Engineer: The target is a surface-adhesin E family protein from Sphingomonas arenae: MMVRCLAASLAASILGATPATAENWIRITSTSADNKGTTHFYVDVDSVNGSGGIYTYWNKLENTAPDRNSGTTQMIAQERVDCIAELSETTRLIIYKSDGSNVSIEGDGTLIPIAPGTIERRIFEAVCGMKGHQI
The starting design is a 70-residue minibinder: MDEKIIKDAYEVIDTDAENLNEEEVDKTGEKAKVLLKKIKESDEISPELKKELLKKLMKKIYKLFGVDWN

Backbone model:
Amino acid sequence: MMVRCLAASLAASILGATPATAENWIRITSTSADNKGTTHFYVDVDSVNGSGGIYTYWNKLENTAPDRNSGTTQMIAQERVDCIAELSETTRLIIYKSDGSNVSIEGDGTLIPIAPGTIERRIFEAVCGMKGHQI
Amino acid sequence: MDEKIIKDAYEVIDTDAENLNEEEVDKTGEKAKVLLKKIKESDEISPELKKELLKKLMKKIYKLFGVDWN
Repeated sequence: MMVRCLAASLAASILGATPATAENWIRITSTSADNKGTTHFYVDVDSVNGSGGIYTYWNKLENTAPDRNSGTTQMIAQERVDCIAELSETTRLIIYKSDGSNVSIEGDGTLIPIAPGTIERRIFEAVCGMKGHQI
Repeated sequence: MDEKIIKDAYEVIDTDAENLNEEEVDKTGEKAKVLLKKIKESDEISPELKKELLKKLMKKIYKLFGVDWN
């Protein structure tokens, strides 16, 4: 009898229904440039969503020091990728600055070829490889 | 009208981001953001030119704010 009162705490599990996905940022690569420190590039591997070779996902970059010209400390972007045609686009970009402000940009809405030998290409290979596509 | 949009887009694309201060970066970025929308909504710009301009503008935005995807 007392056990059923505690089992009725199912409402507590209902209260937790919103956190379906915790972020899972995996570092893909890093770069360093003169007077810029290091930039780390991540993919949220739990955000990869889609089928048939077309996926959306979130990536981010983090600067160890604010960008000298822009003050940028972090960017977070939503990407859409075609793993078969090898195309991608940024659908949304949020740029965070050292002064605490941000800039939000809606993307171009057009899938564009991914150039070889770029950071964009390395991220594409990681995301599409995760989904079992031959690159 | 759309001739001006194309001209303005190339001016932004051709801007040397390394010589801009933060205020100039922000102003150029805002101009690029407006141009992205205008180009997407244009009925008179060819699909091929739209694709080129949108790609180049987006790459420029990344560069303006301190990232080169190369």
Where do they meet?

Analyst: Binder helix 3 lies across target strand residues M75, T90, L93 and I95. Helix 2 and the preceding loop reach target N69, S70 and K97, while the binder's tail meets target F41 and I119. All structures and binding outcomes here come from computation, not measurement. Each trial makes swaps in the template, the best binder so far.

Engineer: Is predicted binding lower or higher after I61T+F65R?

Analyst: Much lower. In the template, I61 rests on target I105, and F65 on target I95 and K97. The variant has no reliable placement, possibly because polar side chains suit that largely hydrophobic patch poorly.

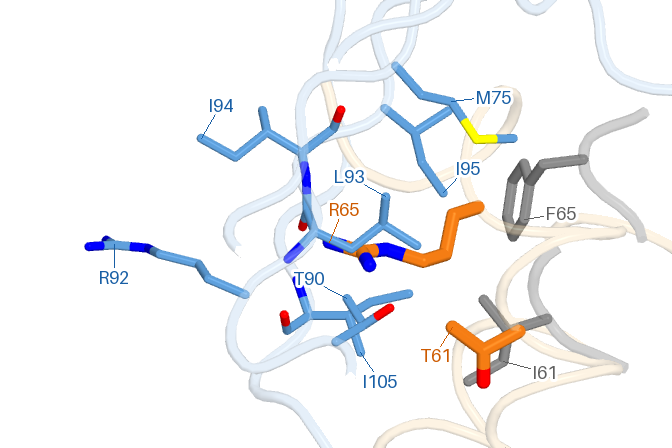
I61T+F65R overlaid on the template's pose, with old side chains gray, new ones orange, and target residues, including I95 and I105, blue. Dashes in these pictures mark polar contacts in a single prediction; the text follows the consensus of the predictions, so the two can differ.

Engineer: How would you classify N21Q+Y62T?

Analyst: Affinity-reducing, as predicted. Binder position 21 grazes target N69 either way. Y62 nestles against target M75, T90 and L93 and hydrogen-bonds to target E79 and T90, whereas threonine, apparently too short, only brushes L93.

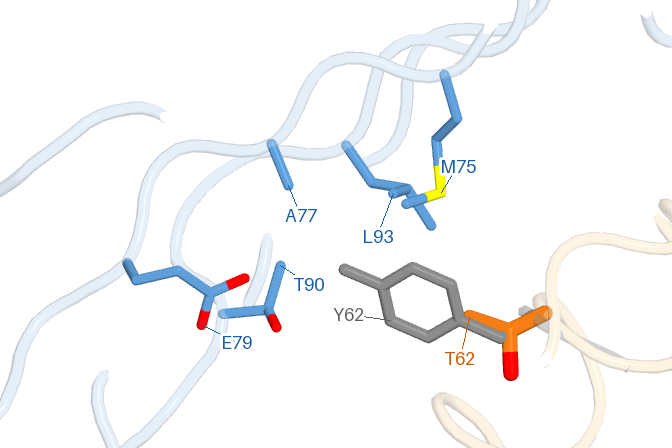
Y62T beside target M75, E79, T90 and L93.

Engineer: If built, would N21D+V25M+K51R beat the template?

Analyst: Probably not; it is expected to fall far short. D21 loses a faint contact with target N69, M25 loses target S70, and R51 loses target I112. Binder E18, L20 and E22 also lose their backbone hydrogen bonds to target N69, suggesting a displaced binder loop.

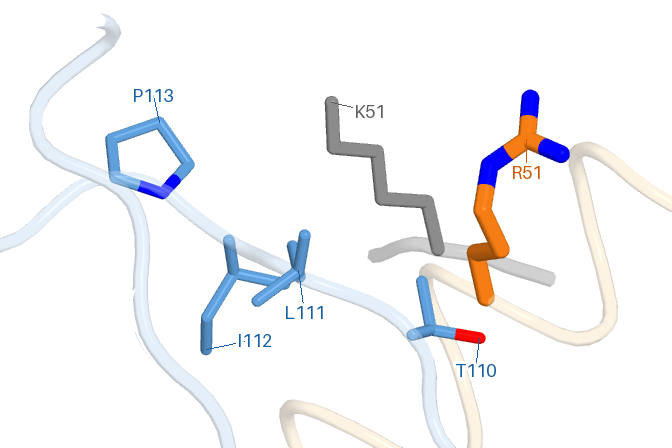
K51R near target T110 and I112.

Engineer: Would E18K+L36F bind less well than the template?

Analyst: No, about as well in the prediction, so the template stays. Binder position 18 bonds to target N69 through its backbone, which lysine preserves. On helix 2, F36 trades slight contacts with target I105 and E106 for packing against target G107, without evident benefit.

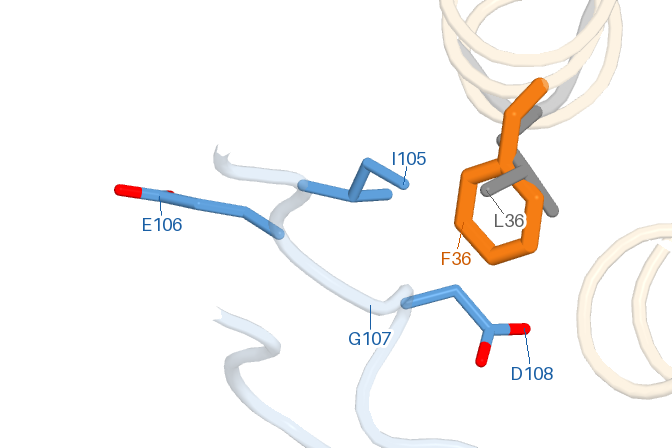
L36F beside target I105, E106 and G107.

Engineer: Does D26G+F65T weaken or strengthen binding?

Analyst: It sharply weakens predicted binding, and no trustworthy pose emerges. The swaps remove D26's salt bridge to target K97 and the ring lying against that same lysine; either could matter.

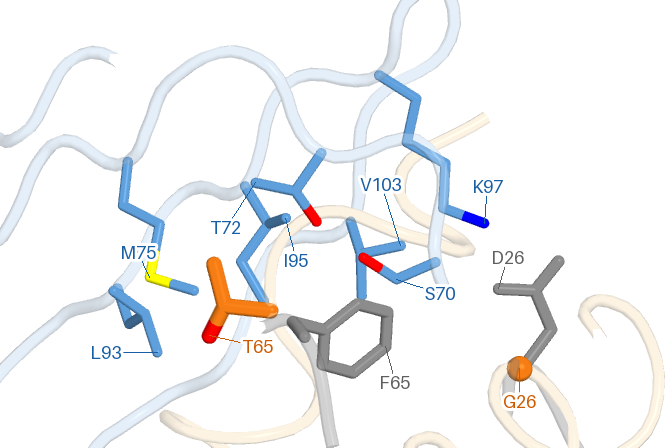
D26G+F65T overlaid on the template's pose, near target I95 and K97.

Engineer: Does E22L+K40R leave binding unchanged?

Analyst: Yes, essentially, as modelled. L22 gives up the salt bridge to target K97 but keeps the backbone bond to target N69. Where K40 leans on target D108, R40 bonds to the backbone of target E106 and G107. Neither swap is kept.

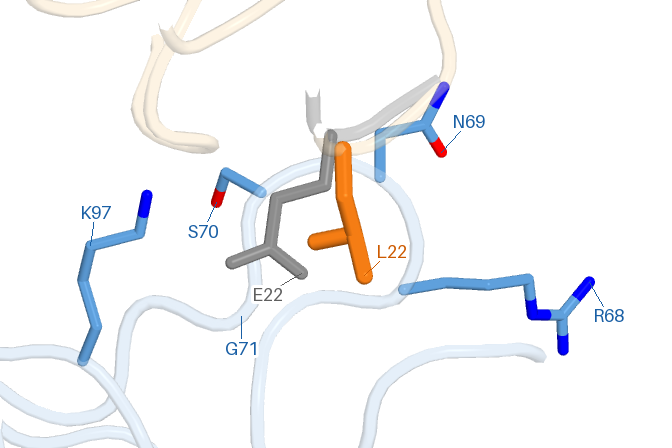
E22L near target N69, S70 and K97.

Engineer: Is binding lower or higher with F65Y+G66S?

Analyst: Far lower, by prediction. The pose shifts: Y65 leaves target I95 and K97 for target L61, T72 and M75, and S66 meets target F41 and I119 instead of bonding to target K36. The added hydroxyl or the loss of glycine's flexibility may disfavor the original fit.

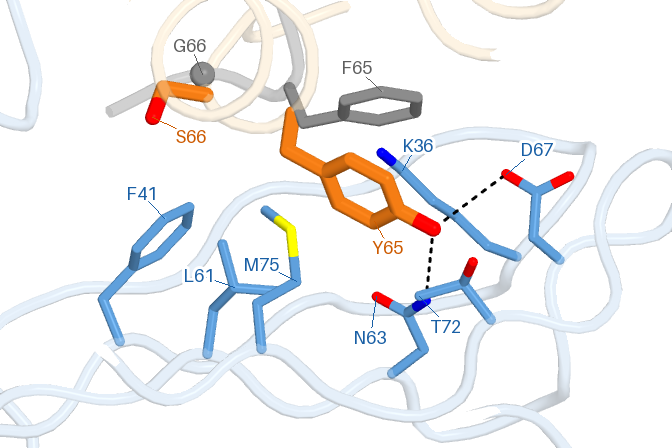
F65Y+G66S near target K36, F41, L61 and M75, with the template overlaid on the new pose.

Engineer: What class does A17V+V25L+G66A fall into?

Analyst: Strongly affinity-reducing in the prediction, with no dependable pose. In the template, A17 and V25 sit by target N69, and G66 directly follows helix 3. That turn may need glycine, though its swap is not isolated.

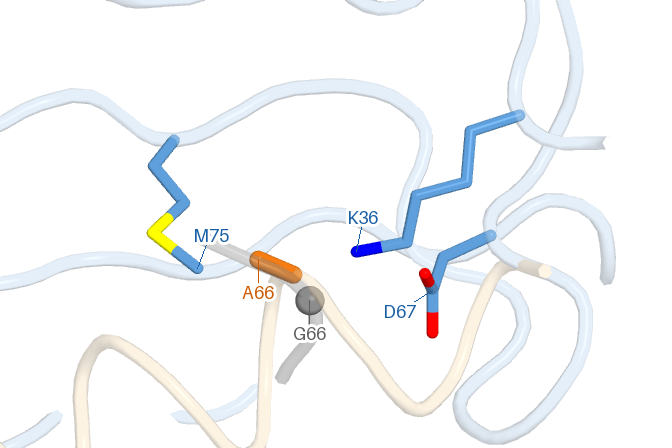
G66A overlaid on the template's pose, near target K36, D67 and M75.

Engineer: Would E22A+D26R+F65A, once made, outbind the template?

Analyst: Probably not; its computed binding is far weaker. Both salt bridges to target K97 vanish. A65 retains backbone bonds to target S70 and T72 but offers much less surface, and binder Y62 loses its bond to target E79.

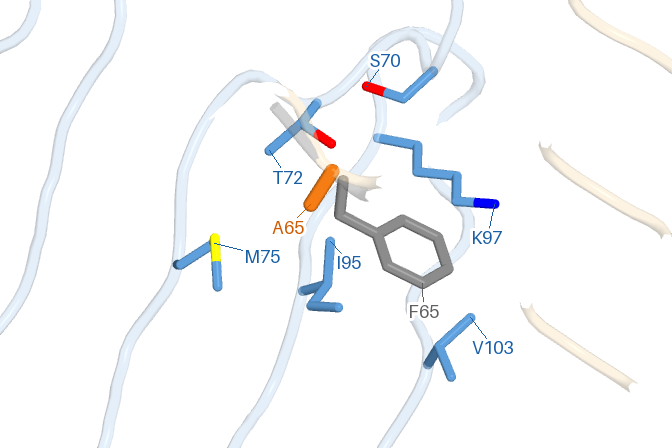
F65A among target M75, I95 and K97.

Engineer: Would L54T+F65L bind less well?

Analyst: Yes, much less well, as predicted. T54 adds a hydrogen bond to target D108, but L65 holds only target I95, losing the backbone bonds, and Y62 again loses target E79. Hydrophobicity alone seems insufficient at binder position 65.

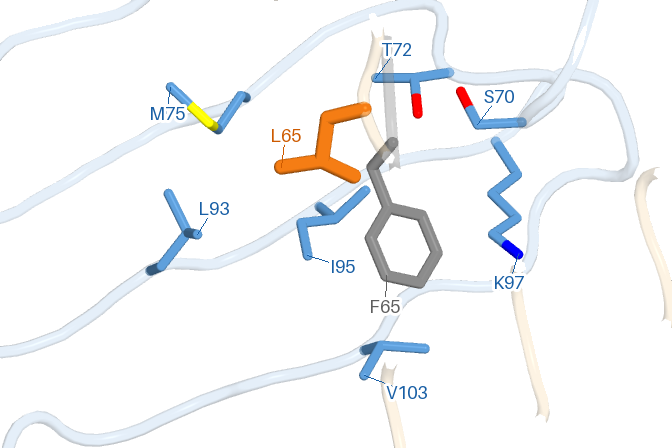
F65L near target S70, T72 and I95.

Engineer: Does D26E+M58N strengthen binding or weaken it?

Analyst: It greatly weakens modelled binding. E26 preserves the bridge to target K97. N58 abandons target T90 and L93 for a hydrogen bond to target D108, probably a poor exchange for methionine's nonpolar packing.

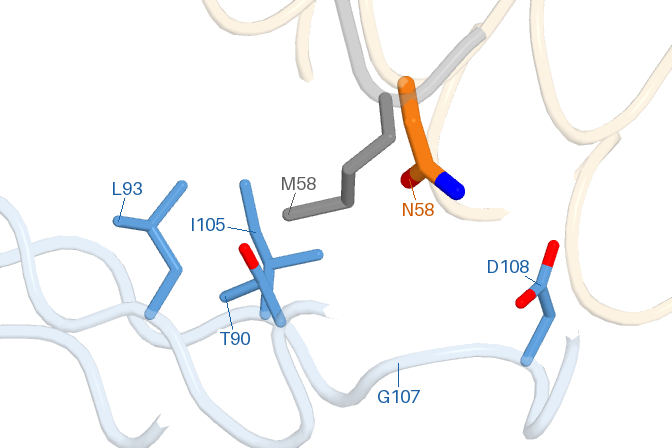
M58N near target T90, L93 and D108.

Engineer: Is binding unchanged by N21Q+E22Y?

Analyst: Yes, predicted binding holds level. Q21 still skims target N69. Y22 keeps the backbone bond there and lies along the target loop, so the lost salt bridge appears dispensable.

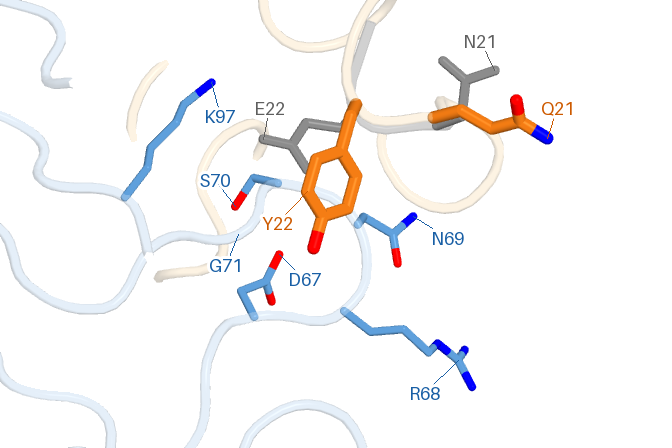
N21Q+E22Y beside target N69, S70 and G71.

Engineer: Does binding come out lower or higher after E22R+M58Q?

Analyst: Lower, as computed. R22 keeps the backbone bond and adds a hydrogen bond to target S98. Q58 makes only glancing contacts in place of methionine's packing, making it the likelier cause.

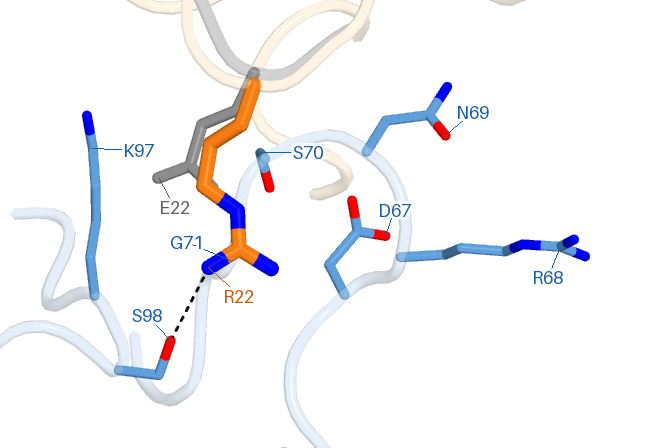
E22R near target N69, S70 and S98.

Engineer: Is E18S+E22T affinity-enhancing, affinity-reducing or neutral?

Analyst: Neutral, by prediction. Both positions retain backbone bonds to target N69, which may explain their tolerance of different side chains.

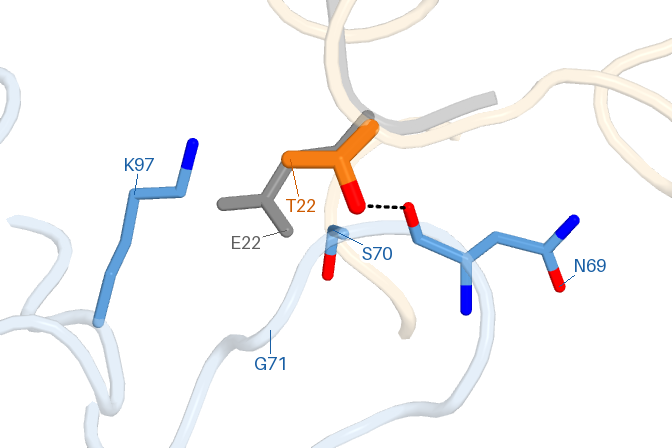
E22T beside target N69 and S70.

Engineer: Assuming L36M+F65P were built, would it beat the template?

Analyst: Probably not; it is predicted to trail badly, with no credible pose. L36 has little contact to lose, but proline removes F65's aromatic ring and may distort the end of helix 3.

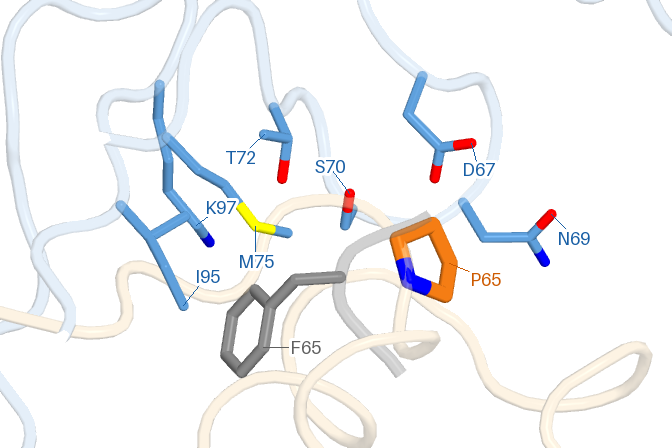
F65P overlaid on the template's pose, near target S70, T72 and I95.

Engineer: Would S42D+L54N+K55H bind less well than the template?

Analyst: No, it is predicted to bind better, and replaces the starting design as the template. Binder position 42 has no stable contact either way, and H55 rests on target I112 as lysine does. N54 adds a hydrogen bond to target D108, plausibly suiting that acid better than leucine, though no swap can be credited alone.

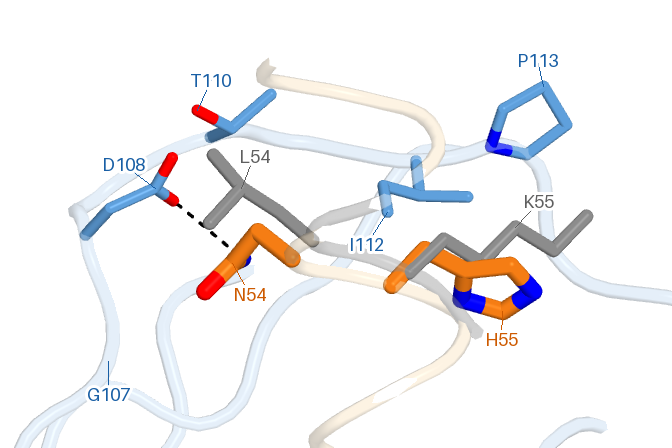
L54N+K55H near target D108, T110 and I112.

Engineer: Does I61A+W69L weaken or strengthen binding?

Analyst: It strengthens predicted binding, and both swaps join the template. A61 mostly withdraws from target I105. L69 sheds much of tryptophan's packing but retains target E120 and the backbone bond to target I119. Those losses don't explain the gain. Smaller side chains may let helix 3 settle, since N54 gains a bond to target D108's backbone and H55 one to target E89.

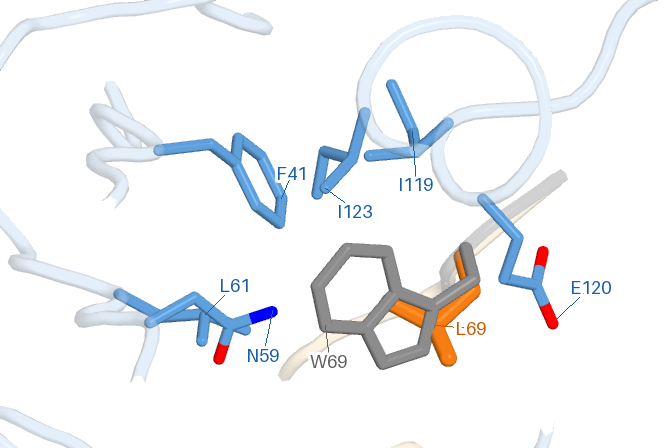
W69L among target F41, I119, E120 and I123.

Engineer: Does D26E+N54R+L69Y leave binding unchanged?

Analyst: No, predicted binding drops steeply. E26 keeps its salt bridge, R54 replaces asparagine's hydrogen bonds to target D108 with a salt bridge, and Y69 packs more widely while its backbone bond moves from target I119 to E120. These contacts don't readily explain the drop.

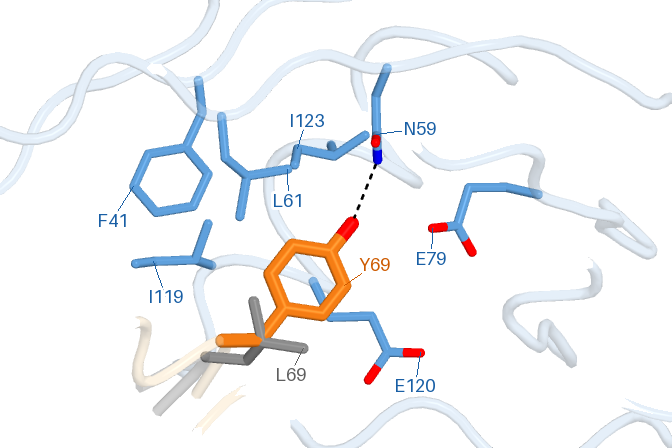
L69Y near target F41, N59, I119 and E120.

Engineer: Is binding lower or higher after H55R+L64Y?

Analyst: Much lower, as modelled. R55 still meets target I112 but loses histidine's hydrogen bond and packing with target E89, a possible cause. Binder position 64 only brushes target S70 either way, though tyrosine's bulk could also contribute.

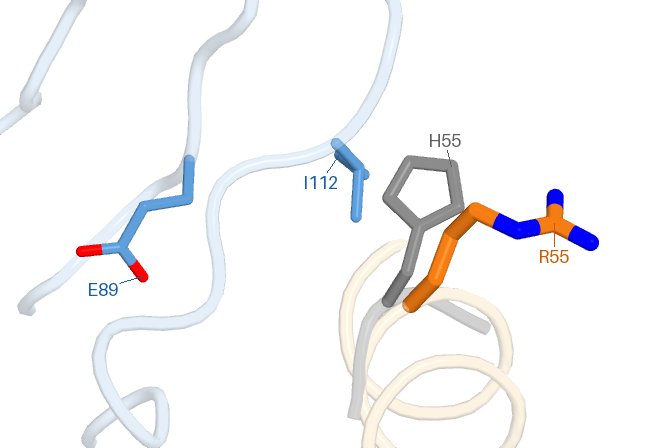
H55R beside target E89 and I112.

Engineer: Which design is best overall?

Analyst: The one carrying S42D+L54N+K55H+I61A+W69L, with a confidently modelled interface and far better predicted binding than the start: MDEKIIKDAYEVIDTDAENLNEEEVDKTGEKAKVLLKKIKEDDEISPELKKELNHKLMKKAYKLFGVDLN

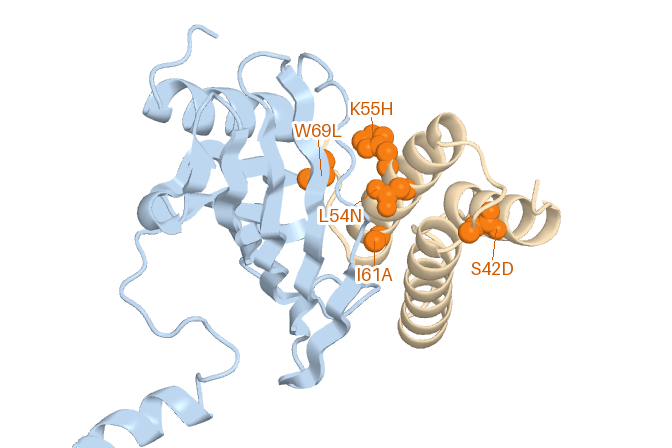
The final complex, with the target pale blue, the binder pale orange and the swapped side chains as orange spheres.

Engineer: What does this target want from a binder?

Analyst: The predictions favor a hydrophobic core on helix 3: M58 against target T90 and L93, Y62 packing nearby while bonding to target E79, and F65 against target I95. Beside it, they favor modest polar side chains, N54 and H55, facing target D108 and E89, together with small A61 and a tail L69 that keeps its backbone bond to target I119. Binder positions 18 and 22 seem flexible in identity, provided their backbone bonds to target N69 survive.

Because the swaps come in groups, individual roles remain inferences. Still, the predictions favor keeping G66 and D26's bridge to target K97, and avoiding polar residues at binder position 58, a short side chain at 62, arginine at 54 or 55, and replacements for F65.